The target is 50S ribosomal protein L13 from the Parcubacteria group.

Target sequence: MIKHEINAENMSMGRVASQATHYLRGKHLPSFNPRILPQVEVTISNIDKIKFTGQKYAKKVFYHYSGYHGGLKTRKLSELWEKEPKEVVRYCVYRMLPKNKSRDKIIRHLKIN

Starting nanobody, numbered sequentially along the chain: QVQLVETGGGLVQPGGSLKLSCAASGSIGFIFSMGWYRQAPGKQRELVATMFFSGRIKSEDSVKGRFTISRDNAKNTVYLQMNSLKPEDTAVYYCNARIIRRDLYEYWGQGTQVTVSS

Here is the predicted structure of the unmutated complex.
Amino acid sequence: MIKHEINAENMSMGRVASQATHYLRGKHLPSFNPRILPQVEVTISNIDKIKFTGQKYAKKVFYHYSGYHGGLKTRKLSELWEKEPKEVVRYCVYRMLPKNKSRDKIIRHLKIN
Amino acid sequence: QVQLVETGGGLVQPGGSLKLSCAASGSIGFIFSMGWYRQAPGKQRELVATMFFSGRIKSEDSVKGRFTISRDNAKNTVYLQMNSLKPEDTAVYYCNARIIRRDLYEYWGQGTQVTVSS
Repeated sequence: MIKHEINAENMSMGRVASQATHYLRGKHLPSFNPRILPQVEVTISNIDKIKFTGQKYAKKVFYHYSGYHGGLKTRKLSELWEKEPKEVVRYCVYRMLPKNKSRDKIIRHLKIN
Repeated sequence: QVQLVETGGGLVQPGGSLKLSCAASGSIGFIFSMGWYRQAPGKQRELVATMFFSGRIKSEDSVKGRFTISRDNAKNTVYLQMNSLKPEDTAVYYCNARIIRRDLYEYWGQGTQVTVSS
């Protein structure tokens, strides 16, 4: 199992999820084969230090669900981040993985400290 | 729009076993987590065990080793196998689901009584 580490400090949620997805898929490897389950484990550290940049990222993570219901929807997403930050990061990565049979297996190679 | 139906509660003797079931129906979006909370008379509702979409499980220390949470994704159903039951486990057990569509929504079942008594 090839291991890769991502330090999330000062990175946006989207950048963290994008990098994690890239490595989890094995696309960084010269031996990459899309027909084989990637044998890459990714560990993300310092998720408490993820930077939410300006209005743009806040709108992307929290506003997409708040058009007609405003702050209540945004507030609920913030509460989930506050209570289950690791699973929120995992969800963001999961959404970026190809929607195929291996997605559930690939996400299990994601560790969050 | 989402309905949670619990089954499997009842009266058992100390040391006995029960298996709770909770099925979600309706306009189900993405299930972020499903699990179980319990509330004894005069106490606050507390987490028993929950399973996230990822398969990760979070459970109360007092039930670890005795209670096992599992799921059937095809049926949108979560199970709680309760072994080595104690009188302290007596409570109403509630199913909980956190579901994402456009927003995060939280749903609760009506509850099922579990009584552990001689």

All structures and binding effects described here came from computation, not experiment.

## Step 1

The swaps F32L, F52K and R101V greatly reduced predicted binding. In the starting binder, F32 in CDR1 had rested against the target's helical L80, E87 and Y91, and F52 in CDR2 against target E84 and E87. R101 in CDR3 had no consistent partner. The variant could not be placed reliably, so the loss of two aromatic rings was only a possible cause. The starting design remained the baseline.

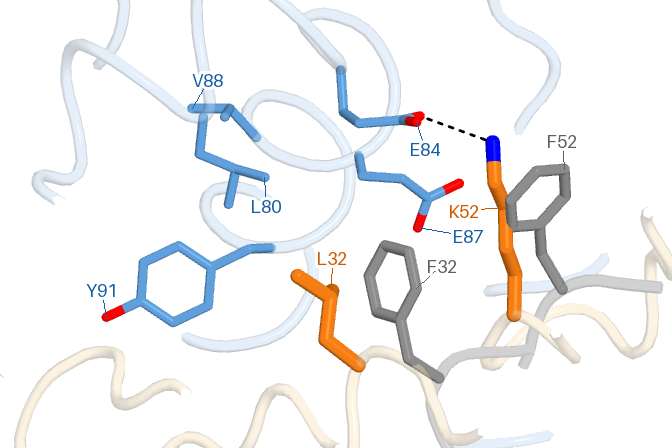
F32L and F52K near target L80, E84, E87 and Y91, with old side chains gray, new ones orange and target residues blue. In every panel, a dashed line is a polar contact in that particular model; some don't hold up in repeat predictions, and the text doesn't count them.

## Step 2

With F53L, S54W and D103S, the design came out far behind in the prediction. In CDR2, F53 had lain against target R90, Y91 and Y94, while S54 hydrogen-bonded to target E87. D103 in CDR3 had touched target Y65. Tryptophan is much larger than serine and may have fitted poorly beside E87, but no dependable pose emerged to show this. The swaps were dropped.

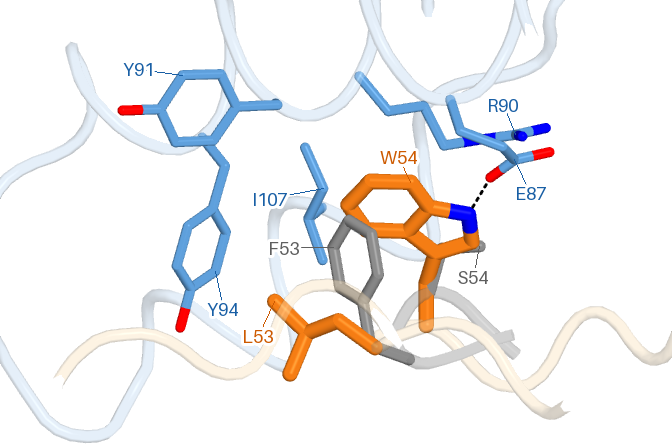
S54W and F53L beside target E87, R90, Y91 and Y94.

## Step 3

F53N and D103R together made the modelled interaction much stronger. The binder's N53 gave up the ring's contacts with target Y91 and Y94, but stayed against target R90 and hydrogen-bonded to it. The longer R103 reached the target's H69 and T74 in place of Y65.

Elsewhere, binder F32 traded target Y91 for E84, and S54 added a backbone hydrogen bond to target E87. Binder R56 moved away from the like-charged target R90, although R98 now approached target R75. A better polar fit around CDR2 may have helped, but neither swap was tested alone. Both entered the baseline.

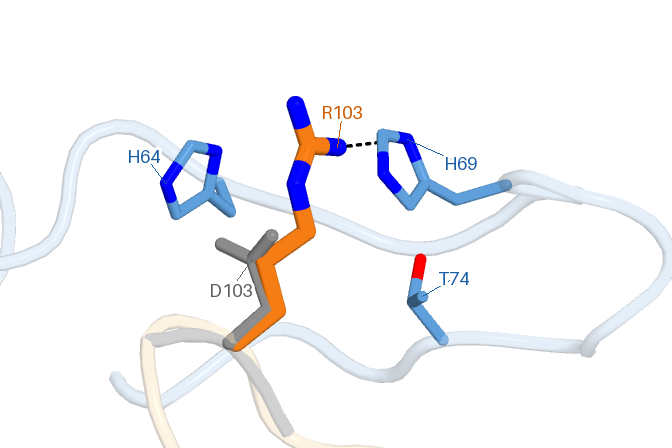
D103R near target H64, H69 and T74, with the old binder laid onto the new pose.

## Step 4

The variant carrying F32Y and L104V was predicted to bind more weakly. Binder F32 had sat among target L80, E84, E87 and V88, whereas tyrosine kept only L80 and E87. In CDR3, V104 preserved leucine's backbone hydrogen bond with target R75 and its packing against R75, L77 and L80.

Despite some new contacts elsewhere, the salt bridges from binder R56 to target E87 and from binder K58 to target E84 disappeared. The added hydroxyl may have unsettled this region, and the baseline was retained.

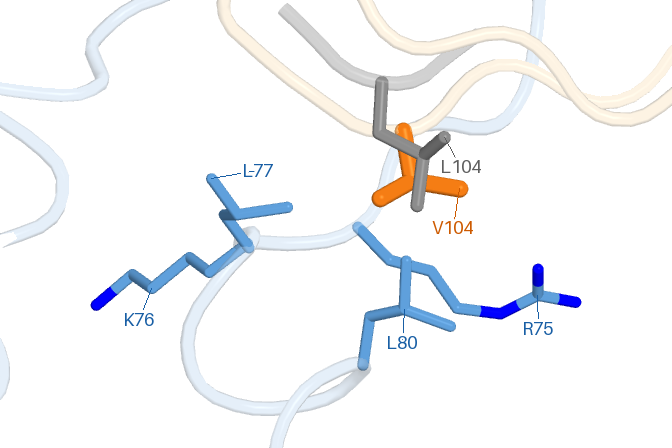
L104V beside target R75, K76, L77 and L80.

## Step 5

Predicted binding fell sharply with S54A and E106Q. Binder A54 still touched target R90, but lacked serine's side-chain and backbone hydrogen bonds to target E87. In CDR3, E106 had formed a salt bridge with target R75 and a backbone hydrogen bond with target K73; neutral glutamine only grazed target L72. Binder R56 also lost its bridge to E87. Polar anchors had thus gone from two loops at once, a likely reason for the decline. Neither swap was kept.

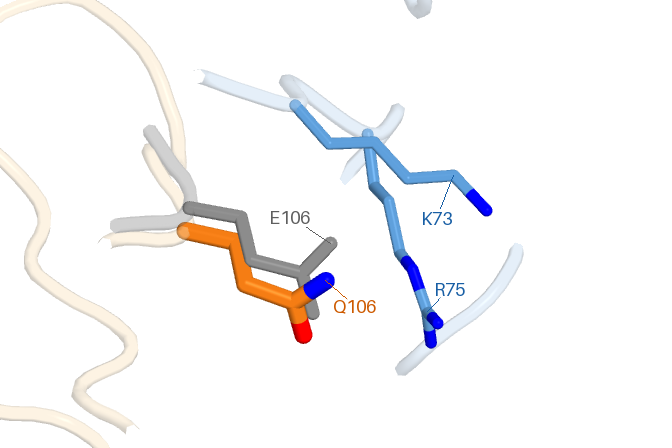
E106Q beside target K73 and R75.

## Step 6

F30I and I100W left the design well behind the baseline in the prediction. F30 in CDR1 had packed against target Y91 and Y94, and I100 in CDR3 against Y91. The swaps removed one ring from this tyrosine patch and introduced a bulkier one nearby. Poor shape matching was plausible, though the variant's position was too uncertain to confirm it. Both were discarded.

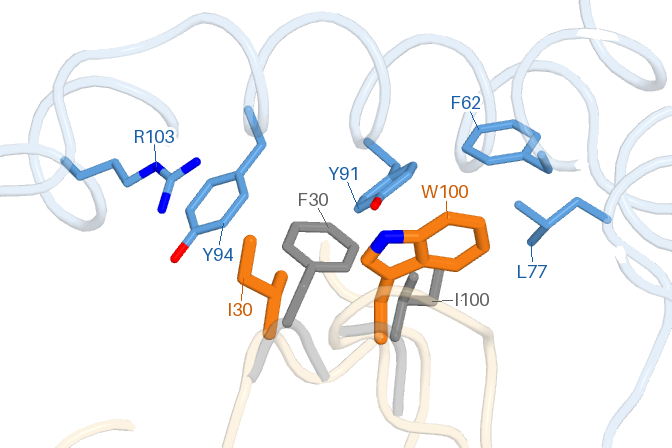
I100W and F30I near target L77, Y91 and Y94, with the variant laid onto the earlier pose.

## Step 7

The modelled interaction became much weaker with F32S, F52Y and I100L. The binder adopted a different pose. Its S32 hydrogen-bonded to target E87 but lost all of phenylalanine's packing. Y52 stayed against target E84 and E87 and added a hydrogen bond to E84, while L100 extended from target Y91 to R90 and Y94. These new contacts apparently could not offset the missing ring at position 32 or the rearrangement. The baseline stood.

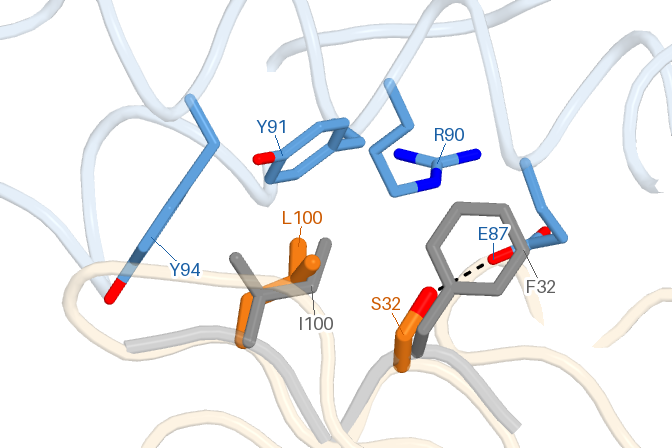
I100L and F32S near target E87, R90, Y91 and Y94, with the old binder laid onto the new pose.

## Step 8

A design with F32Q and R103T was predicted to bind far more weakly. Glutamine put a polar amide where binder F32 had met target L80 and V88, and threonine shortened the side chain that had reached target H69 and T74. Either could have mattered, and without a reliable pose the contacts could not distinguish them. Neither was adopted.

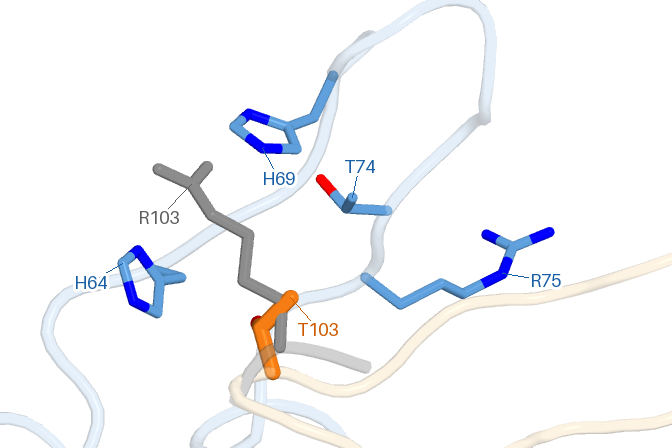
R103T near target H64, H69 and T74, with the variant laid onto the earlier pose.

## Step 9

I100V and R103S reduced predicted binding. The binder's V100 still packed against target Y91, but S103 found no lasting partner in place of target H69 and T74. Lost reach at position 103 may have counted in this baseline, although valine also offered less nonpolar surface than isoleucine. The swaps were set aside.

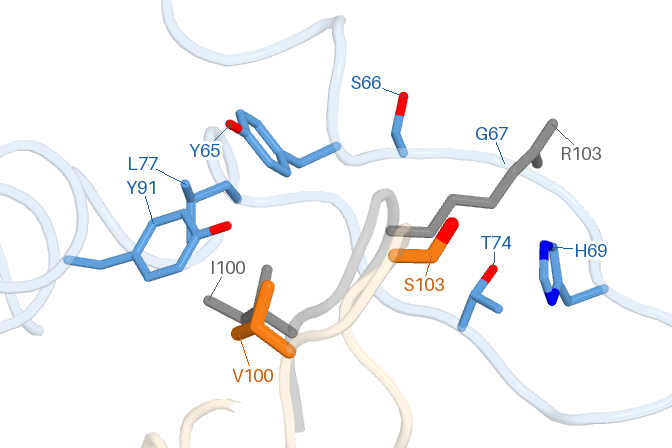
R103S and I100V near target H69, T74 and Y91.

## Step 10

The combination of N53P, R56L and Y105V came out far behind in the prediction. In CDR2, N53 had hydrogen-bonded to target R90, and R56 had formed salt bridges with target E84 and E87. In CDR3, Y105 had covered the target's loop residues H69, L72 and T74. The replacements could offer neither those polar groups nor a broad ring, but no trustworthy pose showed which loss mattered most. The baseline was unchanged.

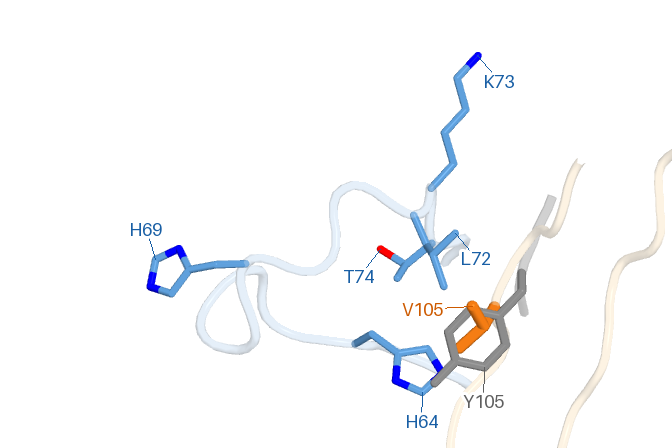
Y105V near target H69, L72 and T74.

## Step 11

With F30I, R56K and R103F, predicted binding was greatly reduced. Isoleucine again replaced the binder's ring beside target Y91 and Y94. Lysine kept the positive charge facing target E84 and E87, though without arginine's broad hydrogen-bonding group, and phenylalanine removed the charge near target H69 and T74. The complex could not be modelled with confidence, leaving the cause open. None was carried forward.

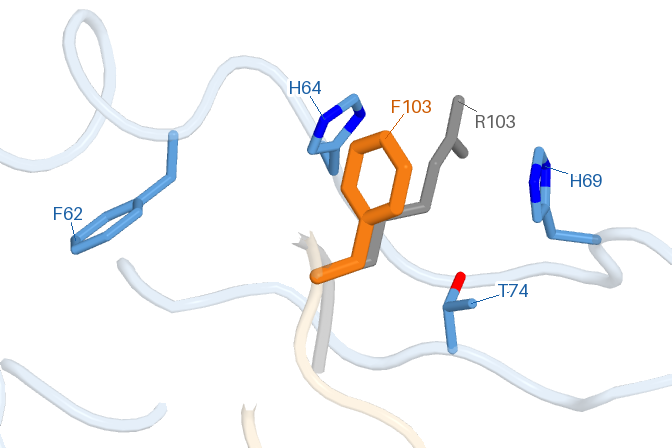
R103F near target H64, H69 and T74, with the variant laid onto the earlier pose.

## Step 12

K58R and L104P yielded a design predicted to bind more tightly. In CDR2, R58 maintained lysine's salt bridge with target E84. P104 retained the packing against target R75, L77 and L80, along with the backbone hydrogen bond to R75, presumably through its carbonyl, since proline has no amide hydrogen. Binder R103 lost touch with target T74.

The contacts did not explain the gain. Proline may have stiffened CDR3 in a suitable shape, or arginine may have met E84 with better geometry. This design became the baseline.

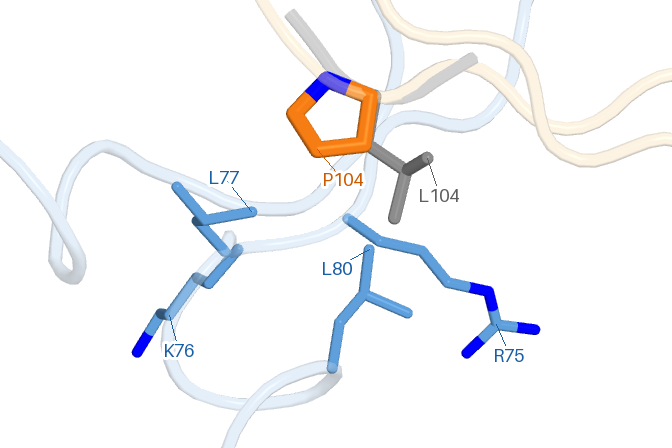
L104P beside target R75, K76, L77 and L80.

## Step 13

F32L and I100L weakened the modelled interaction substantially. Both preserved hydrophobic character while changing shape, at binder position 32 against target L80, E84, E87 and V88, and at position 100 against target Y91. No credible pose was obtained. Every variant lacking F32 had fallen behind, suggesting a need for that flat, nonpolar ring, although it was never replaced alone. The pair was dropped.

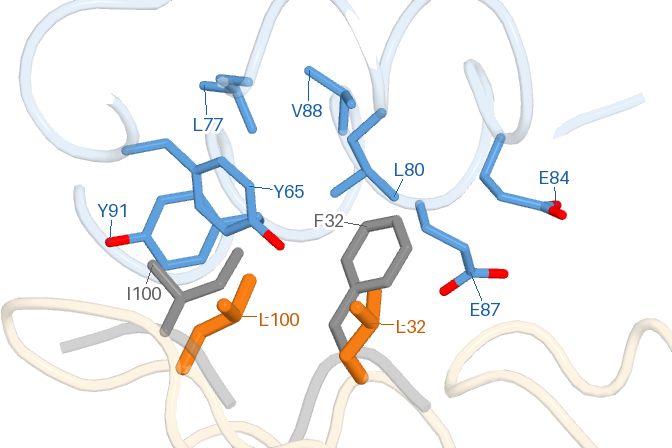
F32L and I100L near target L80, E87, V88 and Y91.

## Step 14

Introducing F30M, S54F and R98P put the design far behind in the prediction. Binder M30 kept target Y91 and Y94 and added R90. F54 spread across target K86, E87, R90 and I112, retaining the backbone hydrogen bond to E87 but losing the side-chain one. In CDR3, P98 removed the positive charge near target R75 without making a steady contact.

The pose shifted: binder F32 left target E84 and V88, and binder R56 lost its bridge to E87. Like the other replacements of S54, phenylalanine lacked the small hydroxyl that seemed to suit E87. The baseline was kept.

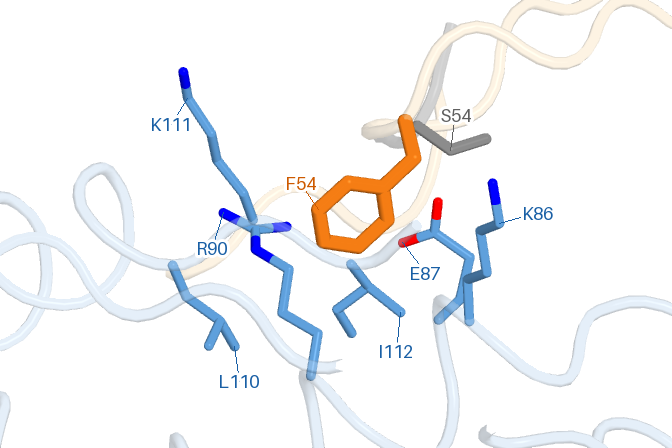
S54F near target K86, E87, R90 and I112, with the old binder laid onto the new pose.

## Step 15

Predicted binding dropped steeply after F52D and P104G. Aspartate placed a negative charge where binder F52 had rested on target E84 and E87, inviting repulsion. Glycine removed the side chain that had met target R75, L77 and L80, and probably loosened CDR3. Both explanations remained tentative because the pose was unresolved, and neither swap was retained.

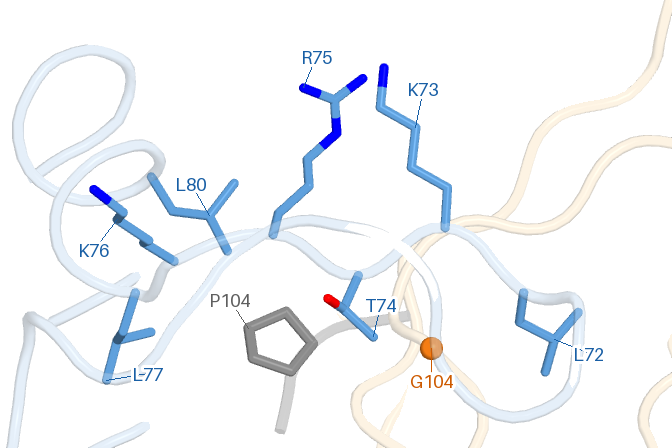
P104G near target R75, L77 and L80, with the variant laid onto the earlier pose.

## Step 16

F30Y, R98T and Y107I improved predicted binding. Binder Y30 preserved the aromatic packing against target Y91 and Y94. Where R98 had brought a like charge close to target R75, T98 hydrogen-bonded to that arginine and packed against it and target L80. In CDR3, I107 only brushed target L72, on which tyrosine had rested.

Binder E106 gained a salt bridge with target K73 and packing against R75, while binder R103 lost a hydrogen bond to target H69. Replacing repulsion with a hydrogen bond was a plausible benefit, though it was not isolated. All three swaps joined the baseline.

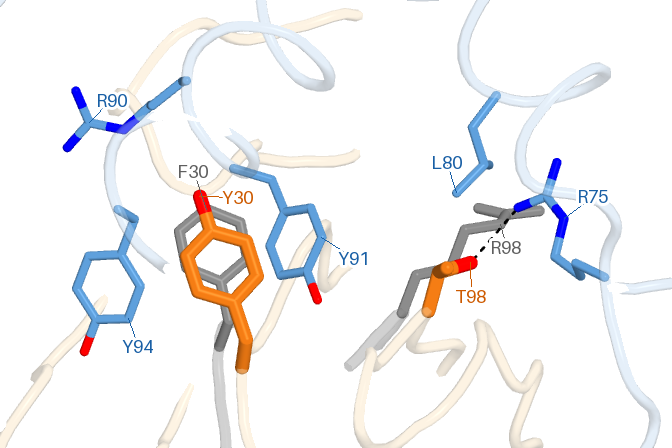
F30Y and R98T near target R75, L80, Y91 and Y94.

## Step 17

N53F and R103D left predicted binding essentially unchanged. Binder F53 exchanged the hydrogen bond to target R90 for packing against R90 and Y94. Binder R103 had by now come to lie against target H64 and hydrogen-bond to the backbone of target V61, whereas D103 barely reached target K60. Binder E106 also lost its bridge to target K73.

These swaps reversed step 3 without undoing its large predicted gain, suggesting that the pair's value depended on the rest of the binder. The baseline was retained.

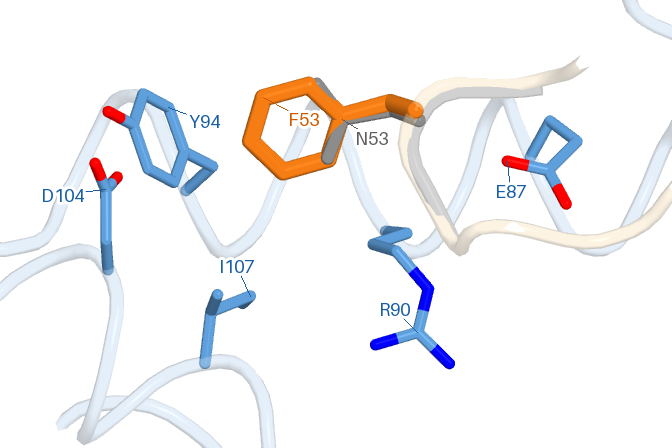
N53F near target E87, R90 and Y94.

## Final design and the target's preferences

The best design came from step 16 and carried F30Y, F53N, K58R, R98T, D103R, L104P and Y107I. It was predicted to bind far more tightly than the starting nanobody, with a confidently modelled interface.

Final sequence: QVQLVETGGGLVQPGGSLKLSCAASGSIGYIFSMGWYRQAPGKQRELVATMFNSGRIRSEDSVKGRFTISRDNAKNTVYLQMNSLKPEDTAVYYCNATIIRRRPYEIWGQGTQVTVSS

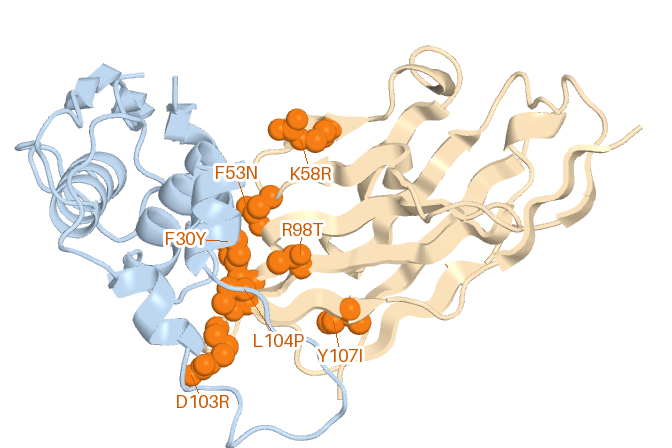
The final complex, with the target pale blue, the binder pale orange and side chains that differ from the start shown as orange spheres.

Because swaps were always made in groups, preferences at single positions were inferred. On the target's helical face, the predictions favored binder F32 against L80, E84, E87 and V88, with an aromatic residue at 30 and isoleucine at 100 against the tyrosine patch. Target E84 and E87 were best served by a ring at binder position 52, serine at 54 and positive charges at 56 and 58.

Along the target's loop from L72 to R75, the predictions favored a small, neutral hydrogen-bonding residue at binder position 98, proline at 104, tyrosine at 105 and glutamate at 106. Positions 53 and 103 appeared more adaptable once the rest was in place.

The predictions argued against replacing binder F32 or S54, removing the ring at 30, or putting glycine at 104. They also disfavored stripping the charge from binder 56 or 106, and placing like charges beside the target's E84, E87 or R75.